User: The target is an F5/8 type C domain-containing protein from Sphingobacteriaceae.

Target sequence: MQLSFPSPQQVASYTLTSGGDAPGRDPKDWKFSGSTDGTTWVDLDTRTGETFSGRNLTKTYSFKNKVLYNHYRISISAVGSGSLFQLSEWRLIEVPEEQQ

Starting antibody Fv, numbered sequentially along each chain: VH: QVQLVQSGGGVVQPGRSLKLSCLASGYTLSFFQQNWVKQRPGRGLEWIGRIYSYSGKPHYNQDFKDRFTISRDKSKNTLYLQMNSLRPEDTAVYYCARFSPHDITDWGQGTLVTVSS VL: DIQMTQSPSTLSASVGDRVTITCKASENIELWGSWYQQKPGKAPKLLIYGDNILQTGVPSRFSGSGSGTDFTLTISSLQPDDFATYYCGQDHSKSDTFGQGTKVEVK

Predicted structure:
Amino acid sequence: MQLSFPSPQQVASYTLTSGGDAPGRDPKDWKFSGSTDGTTWVDLDTRTGETFSGRNLTKTYSFKNKVLYNHYRISISAVGSGSLFQLSEWRLIEVPEEQQ
Amino acid sequence: QVQLVQSGGGVVQPGRSLKLSCLASGYTLSFFQQNWVKQRPGRGLEWIGRIYSYSGKPHYNQDFKDRFTISRDKSKNTLYLQMNSLRPEDTAVYYCARFSPHDITDWGQGTLVTVSS
Amino acid sequence: DIQMTQSPSTLSASVGDRVTITCKASENIELWGSWYQQKPGKAPKLLIYGDNILQTGVPSRFSGSGSGTDFTLTISSLQPDDFATYYCGQDHSKSDTFGQGTKVEVK
Repeated sequence: MQLSFPSPQQVASYTLTSGGDAPGRDPKDWKFSGSTDGTTWVDLDTRTGETFSGRNLTKTYSFKNKVLYNHYRISISAVGSGSLFQLSEWRLIEVPEEQQ
Repeated sequence: QVQLVQSGGGVVQPGRSLKLSCLASGYTLSFFQQNWVKQRPGRGLEWIGRIYSYSGKPHYNQDFKDRFTISRDKSKNTLYLQMNSLRPEDTAVYYCARFSPHDITDWGQGTLVTVSS
Repeated sequence: DIQMTQSPSTLSASVGDRVTITCKASENIELWGSWYQQKPGKAPKLLIYGDNILQTGVPSRFSGSGSGTDFTLTISSLQPDDFATYYCGQDHSKSDTFGQGTKVEVK
């Protein structure tokens, strides 16, 4: 999953909201990455063994990032069970440079 | 490869001014925050300030705010430290340094400034 | 500003020793603590960020630990290349601060 911005943004947190059903489809392992050019990617946040304790549950993931990127992506490498991945929502949260 | 190449140091008399330069290569200044750090001979590291990537606005350690100015020239990909009203305690090596996403990872080689009569 | 207090100021050790350096912050720095190594005539080098995350290319004998205000750098088995000065740092506040340094010397 990727979002691109016309001007560079400093993203230091994101939310993931679990699906309405099928908890085995929840994301478990992933990398959140940024890029200035859309081709070279920098790992910003790596999560392993994550769980969602409910349906349509929103969890916030915060990390340190002092860099402006035009592109952000999340790469899911494992789910709770099986091979299908599902989310209800994900959101990127930008921060003012002066708060980091 | 990211490199920060520093210049502009030297020996100056008290009360004079000096402008240090830090030429960046392998990246564009406006995506990253840059810093200046002071180290007196045989002493620890002292953060002078940073310049924010998007706004280009500086933020200073209060001990330096009145005499030192951080600036950049985006067309030359160069960071500057203007030092005014120099004192003997300003004798130090001065580093420019870049934040990576997580912390300060890329440092210049350092520039020696000696303030002596 | 957040004060960072390192101890000890100087530490004498032999190759193979386990070395521990501590840093205390004047307030909670959450996940914004760092450790740097500096050798004479060289710029500092980042070792640890996010309190306990090893920077790429740093040997696994280095580790960081800590919670809240108390942080520790550990070298599990000191090597000849590890005789240097070490600084803790923080950038949780808008003004970065460093500890005063710990010089690790040959015993």

Advisor: All structures and binding effects discussed here are inferred by computation, not observed in experiments.

User: What does light-chain Trp32Asp do in the first round?

Advisor: It is predicted to boost binding. In CDR-L1, the tryptophan rests against target Lys64, whereas aspartate forms a salt bridge with it. Pairing the lysine's positive charge probably helps, although heavy-chain contacts around target Glu97 also rearrange. Light-chain Asp32 is carried forward, and each round builds on the best design so far.

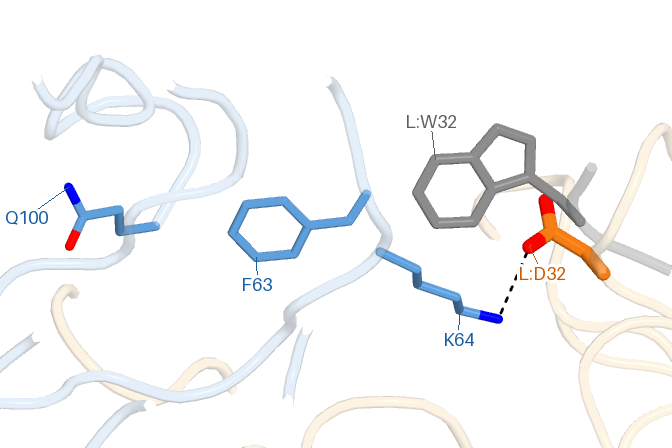
Light-chain Trp32Asp near target Phe63 and Lys64, with the old side chain gray, the new one orange and target residues blue. Dashes in these pictures mark polar contacts in a single prediction; the description keeps to bonds found in a majority of the models.

User: What about heavy-chain Tyr54Phe with Ser100Tyr?

Advisor: Computed binding goes down sharply. Beforehand, Tyr54 in CDR-H2 touches target Leu68, Glu97 and Gln100 and hydrogen-bonds to that glutamate, while Ser100 in CDR-H3 only grazes target Lys66 and Val67. The variant cannot be placed reliably, so losing a hydroxyl at 54 and crowding at 100 are only possible explanations.

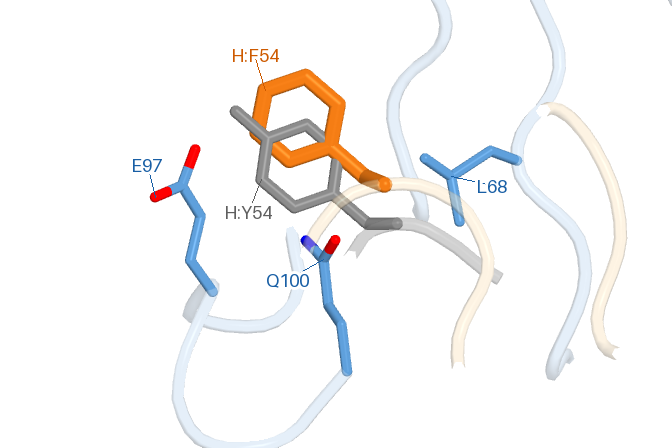
Heavy-chain Tyr54Phe with target Leu68, Glu97 and Gln100.

User: How do heavy-chain Phe32Val and Pro101Asp fare together?

Advisor: The predicted effect is strongly negative. Phe32 in CDR-H1 normally lies against target Val67. Pro101 in CDR-H3 nestles among target Leu44, Asn65 and Val67 and bonds backbone to backbone with target Lys66. No dependable structure emerges for the variant, but a smaller side chain and a new charge may both suit this largely nonpolar patch poorly.

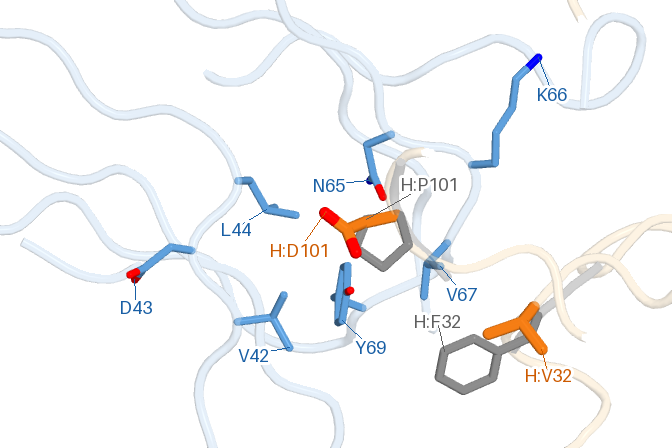
Heavy-chain Pro101Asp and Phe32Val with target Leu44, Asn65, Lys66 and Val67.

User: And heavy-chain Ser53Leu on its own?

Advisor: It is expected to reduce affinity. This CDR-H2 serine touches target Leu68, but leucine finds no stable partner. New contacts appear elsewhere, while heavy-chain Phe31 loses its packing against target Leu68 and heavy-chain Tyr54 lets go of target Glu97. The larger side chain may be shifting its neighbors.

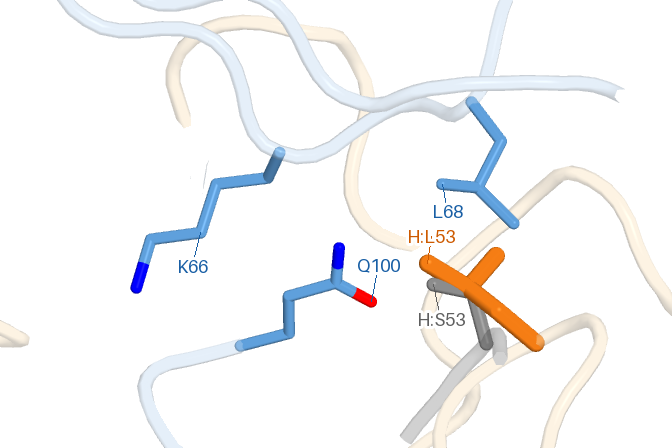
Heavy-chain Ser53Leu with target Lys66, Leu68 and Gln100.

User: What happens with heavy-chain Phe32Gly?

Advisor: Computed binding goes down. The phenyl ring covers target Val67, which glycine hardly reaches, and CDR-H2 loses contacts with target Leu68 and Glu97. Leaving the hydrophobic valine less covered is a likely cost.

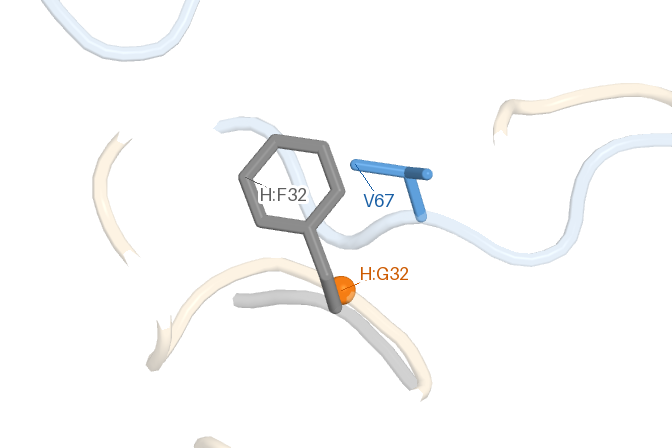
Heavy-chain Phe32Gly beside target Val67.

User: How does heavy-chain Phe32Tyr compare?

Advisor: The predicted effect is about neutral against the best design so far. Tyrosine sits on target Val67 as phenylalanine does, suggesting that the ring matters and the hydroxyl adds little. Phenylalanine stays.

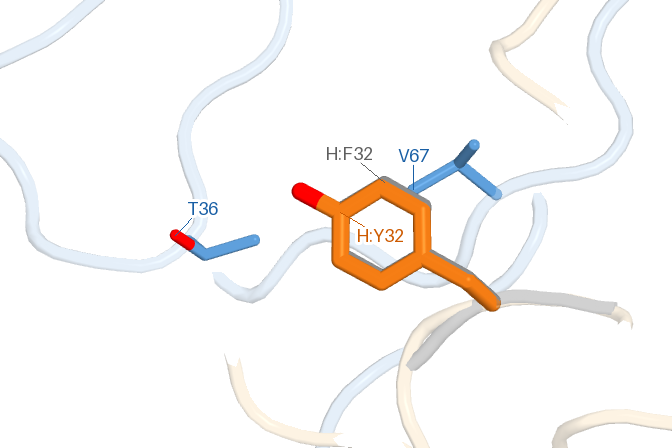
Heavy-chain Phe32Tyr with target Thr36 and Val67.

User: What comes of heavy-chain Ser53Val plus Phe99Glu?

Advisor: Computed binding is essentially unchanged, and neither is kept. Valine preserves the serine's contact with target Leu68. In CDR-H3, glutamate lies against target Lys66 as phenylalanine does and adds a salt bridge. Other contacts go, including heavy-chain Gln33 against that lysine, so gains and losses may cancel.

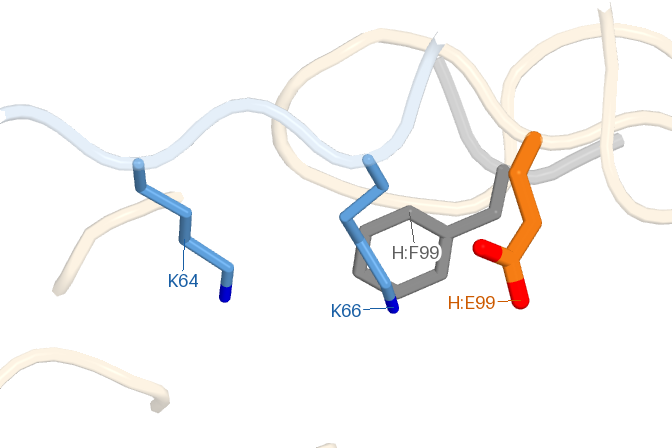
Heavy-chain Phe99Glu with target Lys64 and Lys66.

User: What if heavy-chain Phe31Met is paired with light-chain Asp32Val?

Advisor: That design is expected to be a much weaker binder. Methionine in CDR-H1 retains the phenylalanine's contacts with target Pro8, Thr36 and Leu68, backbone hydrogen bond included. Valine, being uncharged, loses the salt bridge and scarcely meets target Lys64. That loss is the likelier cause, though the pairing leaves it unproven.

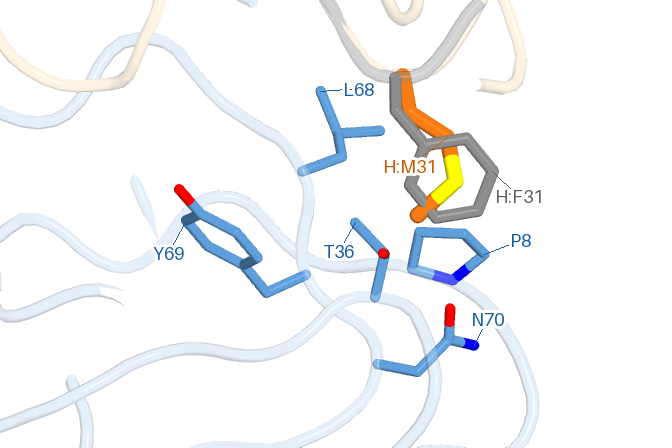
Heavy-chain Phe31Met with target Pro8, Thr36 and Leu68.

User: How about heavy-chain Tyr54Asp and His102Tyr?

Advisor: They are predicted to diminish binding. Aspartate keeps target Leu68 but loses target Glu97 and Gln100, perhaps because the glutamate repels it. In CDR-H3, His102 hydrogen-bonds to target Lys64 through both its backbone and its side chain. Tyrosine keeps the backbone bond, but its side chain bonds to the backbone of target Asp43 instead. Either substitution could be responsible.

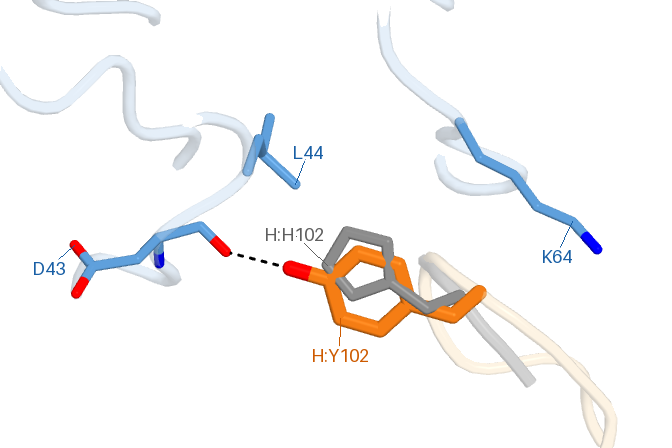
Heavy-chain His102Tyr with target Asp43, Leu44 and Lys64.

User: What does heavy-chain His102Glu do alongside light-chain Asp91Gln?

Advisor: The pair is expected to reduce affinity greatly. Both original residues hold target Lys64, the histidine through hydrogen bonds and packing, the CDR-L3 aspartate through a salt bridge. The new arrangement is too uncertain to describe, so a disrupted grip on that lysine is only an inference.

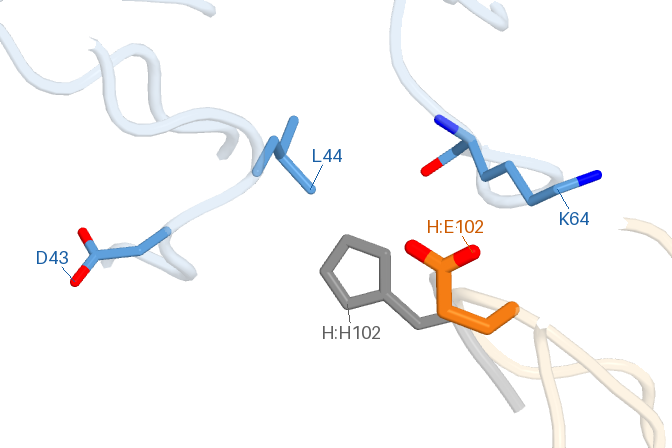
Heavy-chain His102Glu with target Asp43, Leu44 and Lys64.

User: And heavy-chain Pro101Asp combined with His102Phe?

Advisor: Computed binding goes down steeply, and no trustworthy bound structure results. The proline and histidine normally fasten CDR-H3 along target Lys64 to Val67. Aspartate lacks proline's rigid, nonpolar ring and phenylalanine lacks histidine's hydrogen-bonding nitrogens, so either might loosen the loop.

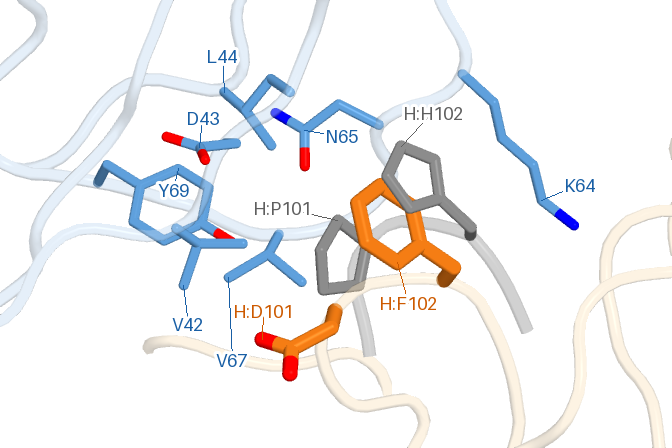
Heavy-chain Pro101Asp and His102Phe with target Leu44, Lys64, Asn65 and Val67.

User: What is the effect of heavy-chain Ser53Ile?

Advisor: The predicted effect is negative. Isoleucine keeps the contact with target Leu68 and also reaches target Val67, but heavy-chain Ser55 loses its backbone hydrogen bond with target Gln100. As with leucine, extra bulk here seems to disturb neighboring contacts.

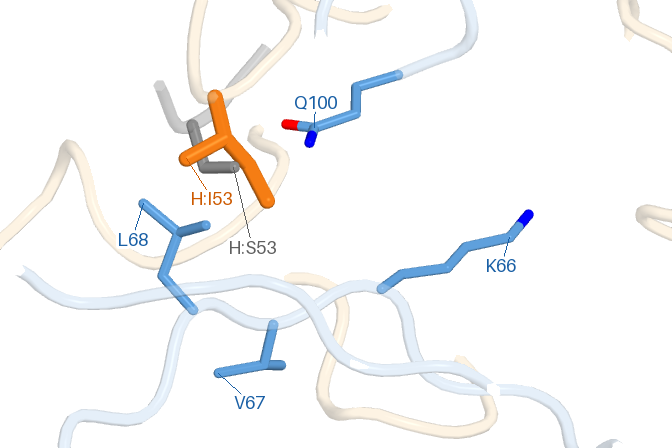
Heavy-chain Ser53Ile with target Val67, Leu68 and Gln100.

User: How does a round with heavy-chain Tyr52Arg and His102Glu turn out?

Advisor: It is predicted to diminish binding severely. In CDR-H2, the tyrosine only brushes target Gln100, whereas arginine lies against target Glu97 and bonds to its backbone. Glutamate, however, gives up the histidine's hydrogen bonds and packing with target Lys64, which may outweigh that gain. An opposite charge nearby does not guarantee a salt bridge.

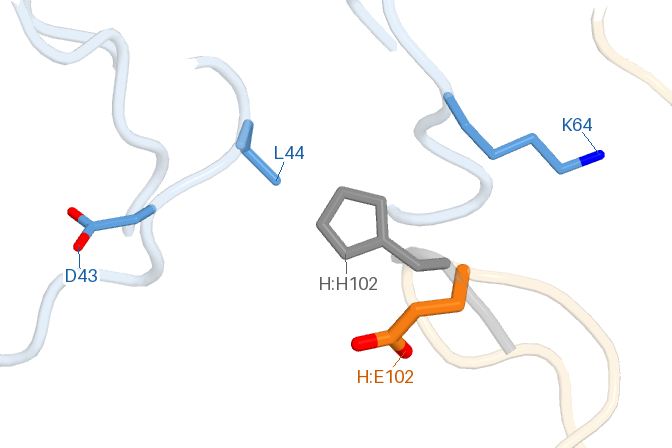
Heavy-chain His102Glu near target Asp43, Leu44 and Lys64.

User: What about heavy-chain Phe31Trp with light-chain Asp32Tyr?

Advisor: This variant is expected to be a far weaker binder. Its position on the target is unresolved. Tyrosine cannot replace the aspartate's salt bridge to target Lys64, and tryptophan might be too large for the phenylalanine's place among target Pro8, Thr36 and Leu68, but their effects cannot be separated.

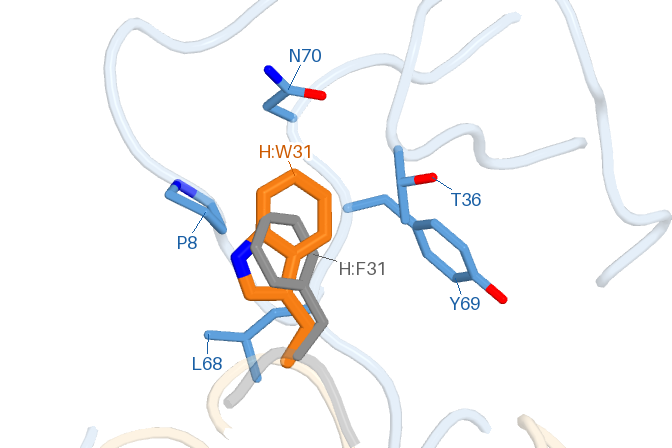
Heavy-chain Phe31Trp with target Pro8, Thr36 and Leu68.

User: What does heavy-chain Ser100Ile do alone?

Advisor: Computed binding goes down a long way. Serine and isoleucine both merely skim target Lys66 and Val67, and the only loss is the hydrogen bond from heavy-chain Tyr54 to target Glu97. The contacts do not explain so large a drop; a bulky, branched residue may strain CDR-H3.

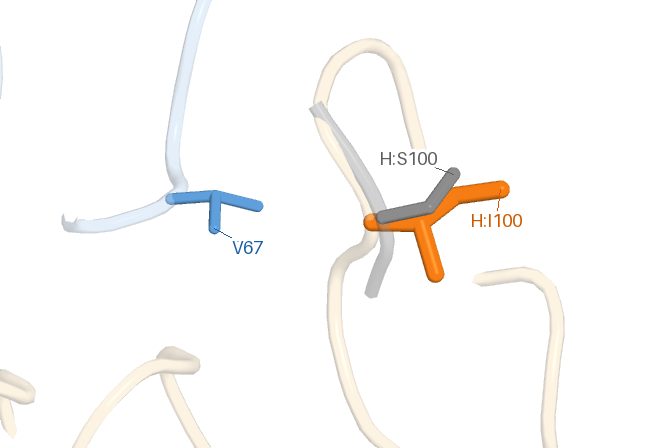
Heavy-chain Ser100Ile beside target Val67.

User: How do heavy-chain Phe31Tyr and His102Gln fare?

Advisor: Together they are expected to enhance affinity. Tyrosine keeps the contacts with target Pro8, Thr36 and Leu68 and adds packing and a hydrogen bond with target Asn70. Glutamine reproduces the histidine's interactions with target Lys64, while heavy-chain Tyr54 loses its bond to target Glu97. The added hydroxyl is a plausible source of the gain, though neither substitution is tested alone. Both join the best design so far.

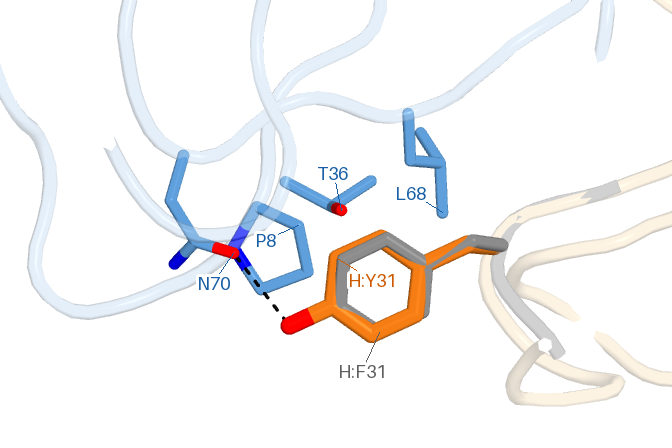
Heavy-chain Phe31Tyr with target Pro8, Thr36, Leu68 and Asn70.

User: What follows from heavy-chain Gln33Met and Tyr54Trp?

Advisor: The predicted effect is heavily negative. Methionine in CDR-H1 touches target Lys66 as glutamine does. Tryptophan keeps target Leu68 and extends to target Pro8, while heavy-chain Tyr31 loses its packing against that leucine. The larger ring may intrude on the tyrosine's site, although the methionine could also contribute.

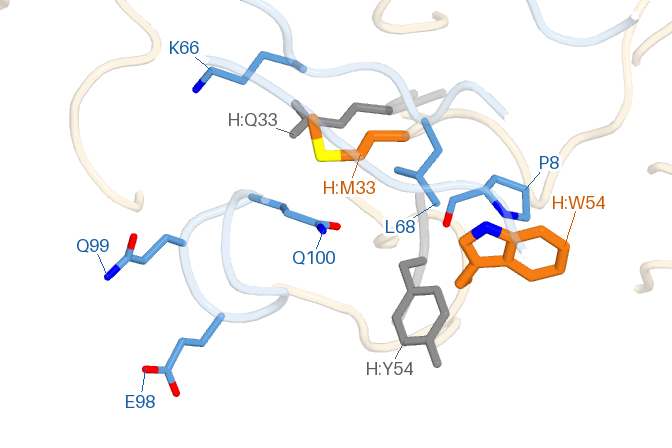
Heavy-chain Tyr54Trp and Gln33Met with target Pro8, Lys66 and Leu68.

User: And heavy-chain Tyr54Leu with Ser100Gly?

Advisor: Computed binding goes up, and both are kept. Leucine holds the contact with target Leu68 and gains packing and a backbone-to-backbone hydrogen bond with target Gln100. Glycine, like serine, makes little contact, and heavy-chain Arg50 no longer sits close to the like charge of target Lys66. Smaller residues may let both loops settle better, but the credit belongs to the pair.

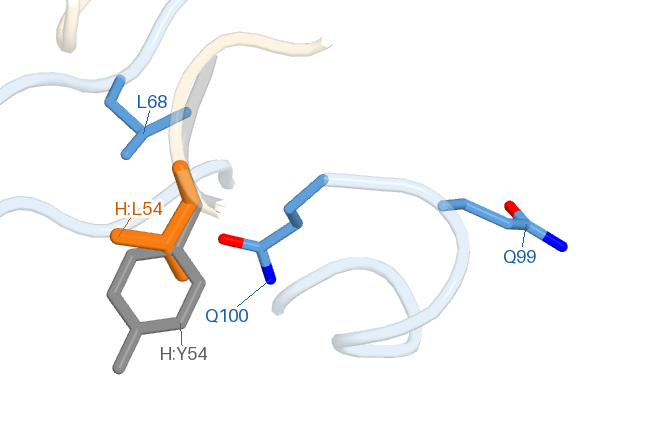
Heavy-chain Tyr54Leu with target Leu68, Gln99 and Gln100.

User: Which design is best overall?

Advisor: It combines light-chain Trp32Asp with heavy-chain Phe31Tyr, Tyr54Leu, Ser100Gly and His102Gln. It is expected to be a much stronger binder than the starting design, and its interface is predicted with confidence.

Final sequence: VH: QVQLVQSGGGVVQPGRSLKLSCLASGYTLSYFQQNWVKQRPGRGLEWIGRIYSLSGKPHYNQDFKDRFTISRDKSKNTLYLQMNSLRPEDTAVYYCARFGPQDITDWGQGTLVTVSS VL: DIQMTQSPSTLSASVGDRVTITCKASENIELDGSWYQQKPGKAPKLLIYGDNILQTGVPSRFSGSGSGTDFTLTISSLQPDDFATYYCGQDHSKSDTFGQGTKVEVK

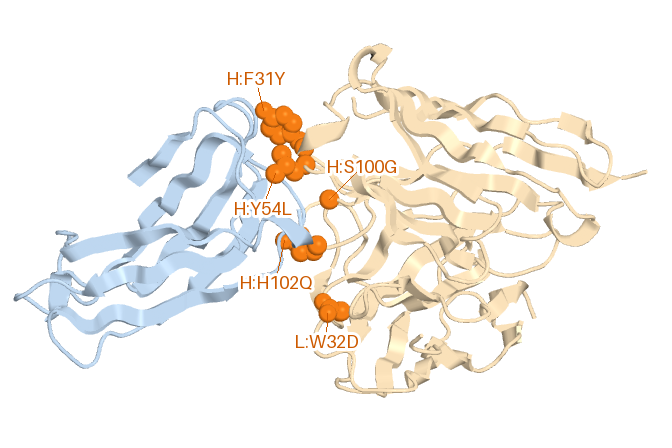
The whole final complex, with the target pale blue, the binder pale orange and side chains that differ from the start as orange spheres.

User: What does this target want from a binder?

Advisor: The predictions favor well-placed acidic partners for its loop lysines. Light-chain Asp32 pairs with target Lys64, and light-chain Asp91 with target Lys64 and Lys66. Beside them, heavy-chain position 102 suits a neutral hydrogen-bonding residue such as glutamine or histidine. Heavy-chain Gln33 and Phe99 lie against target Lys66, while heavy-chain Pro101 bonds to its backbone and covers target Leu44 and Val67.

They also favor aromatic rings in CDR-H1: tyrosine at heavy-chain 31 for target Pro8, Thr36, Leu68 and Asn70, and phenylalanine or tyrosine at heavy-chain 32 for target Val67. Heavy-chain Leu54 and Ser55 hold the backbone of target Gln100, and heavy-chain positions 53 and 100 appear best kept small.

The clearest things to avoid, each predicted to weaken binding alone, are glycine at heavy-chain 32, leucine or isoleucine at heavy-chain 53, and isoleucine at heavy-chain 100. Paired substitutions warn, less directly, against removing either light-chain aspartate and, in the heavy chain, against aspartate at 101, tryptophan at 31 or 54, and glutamate, phenylalanine or tyrosine at 102.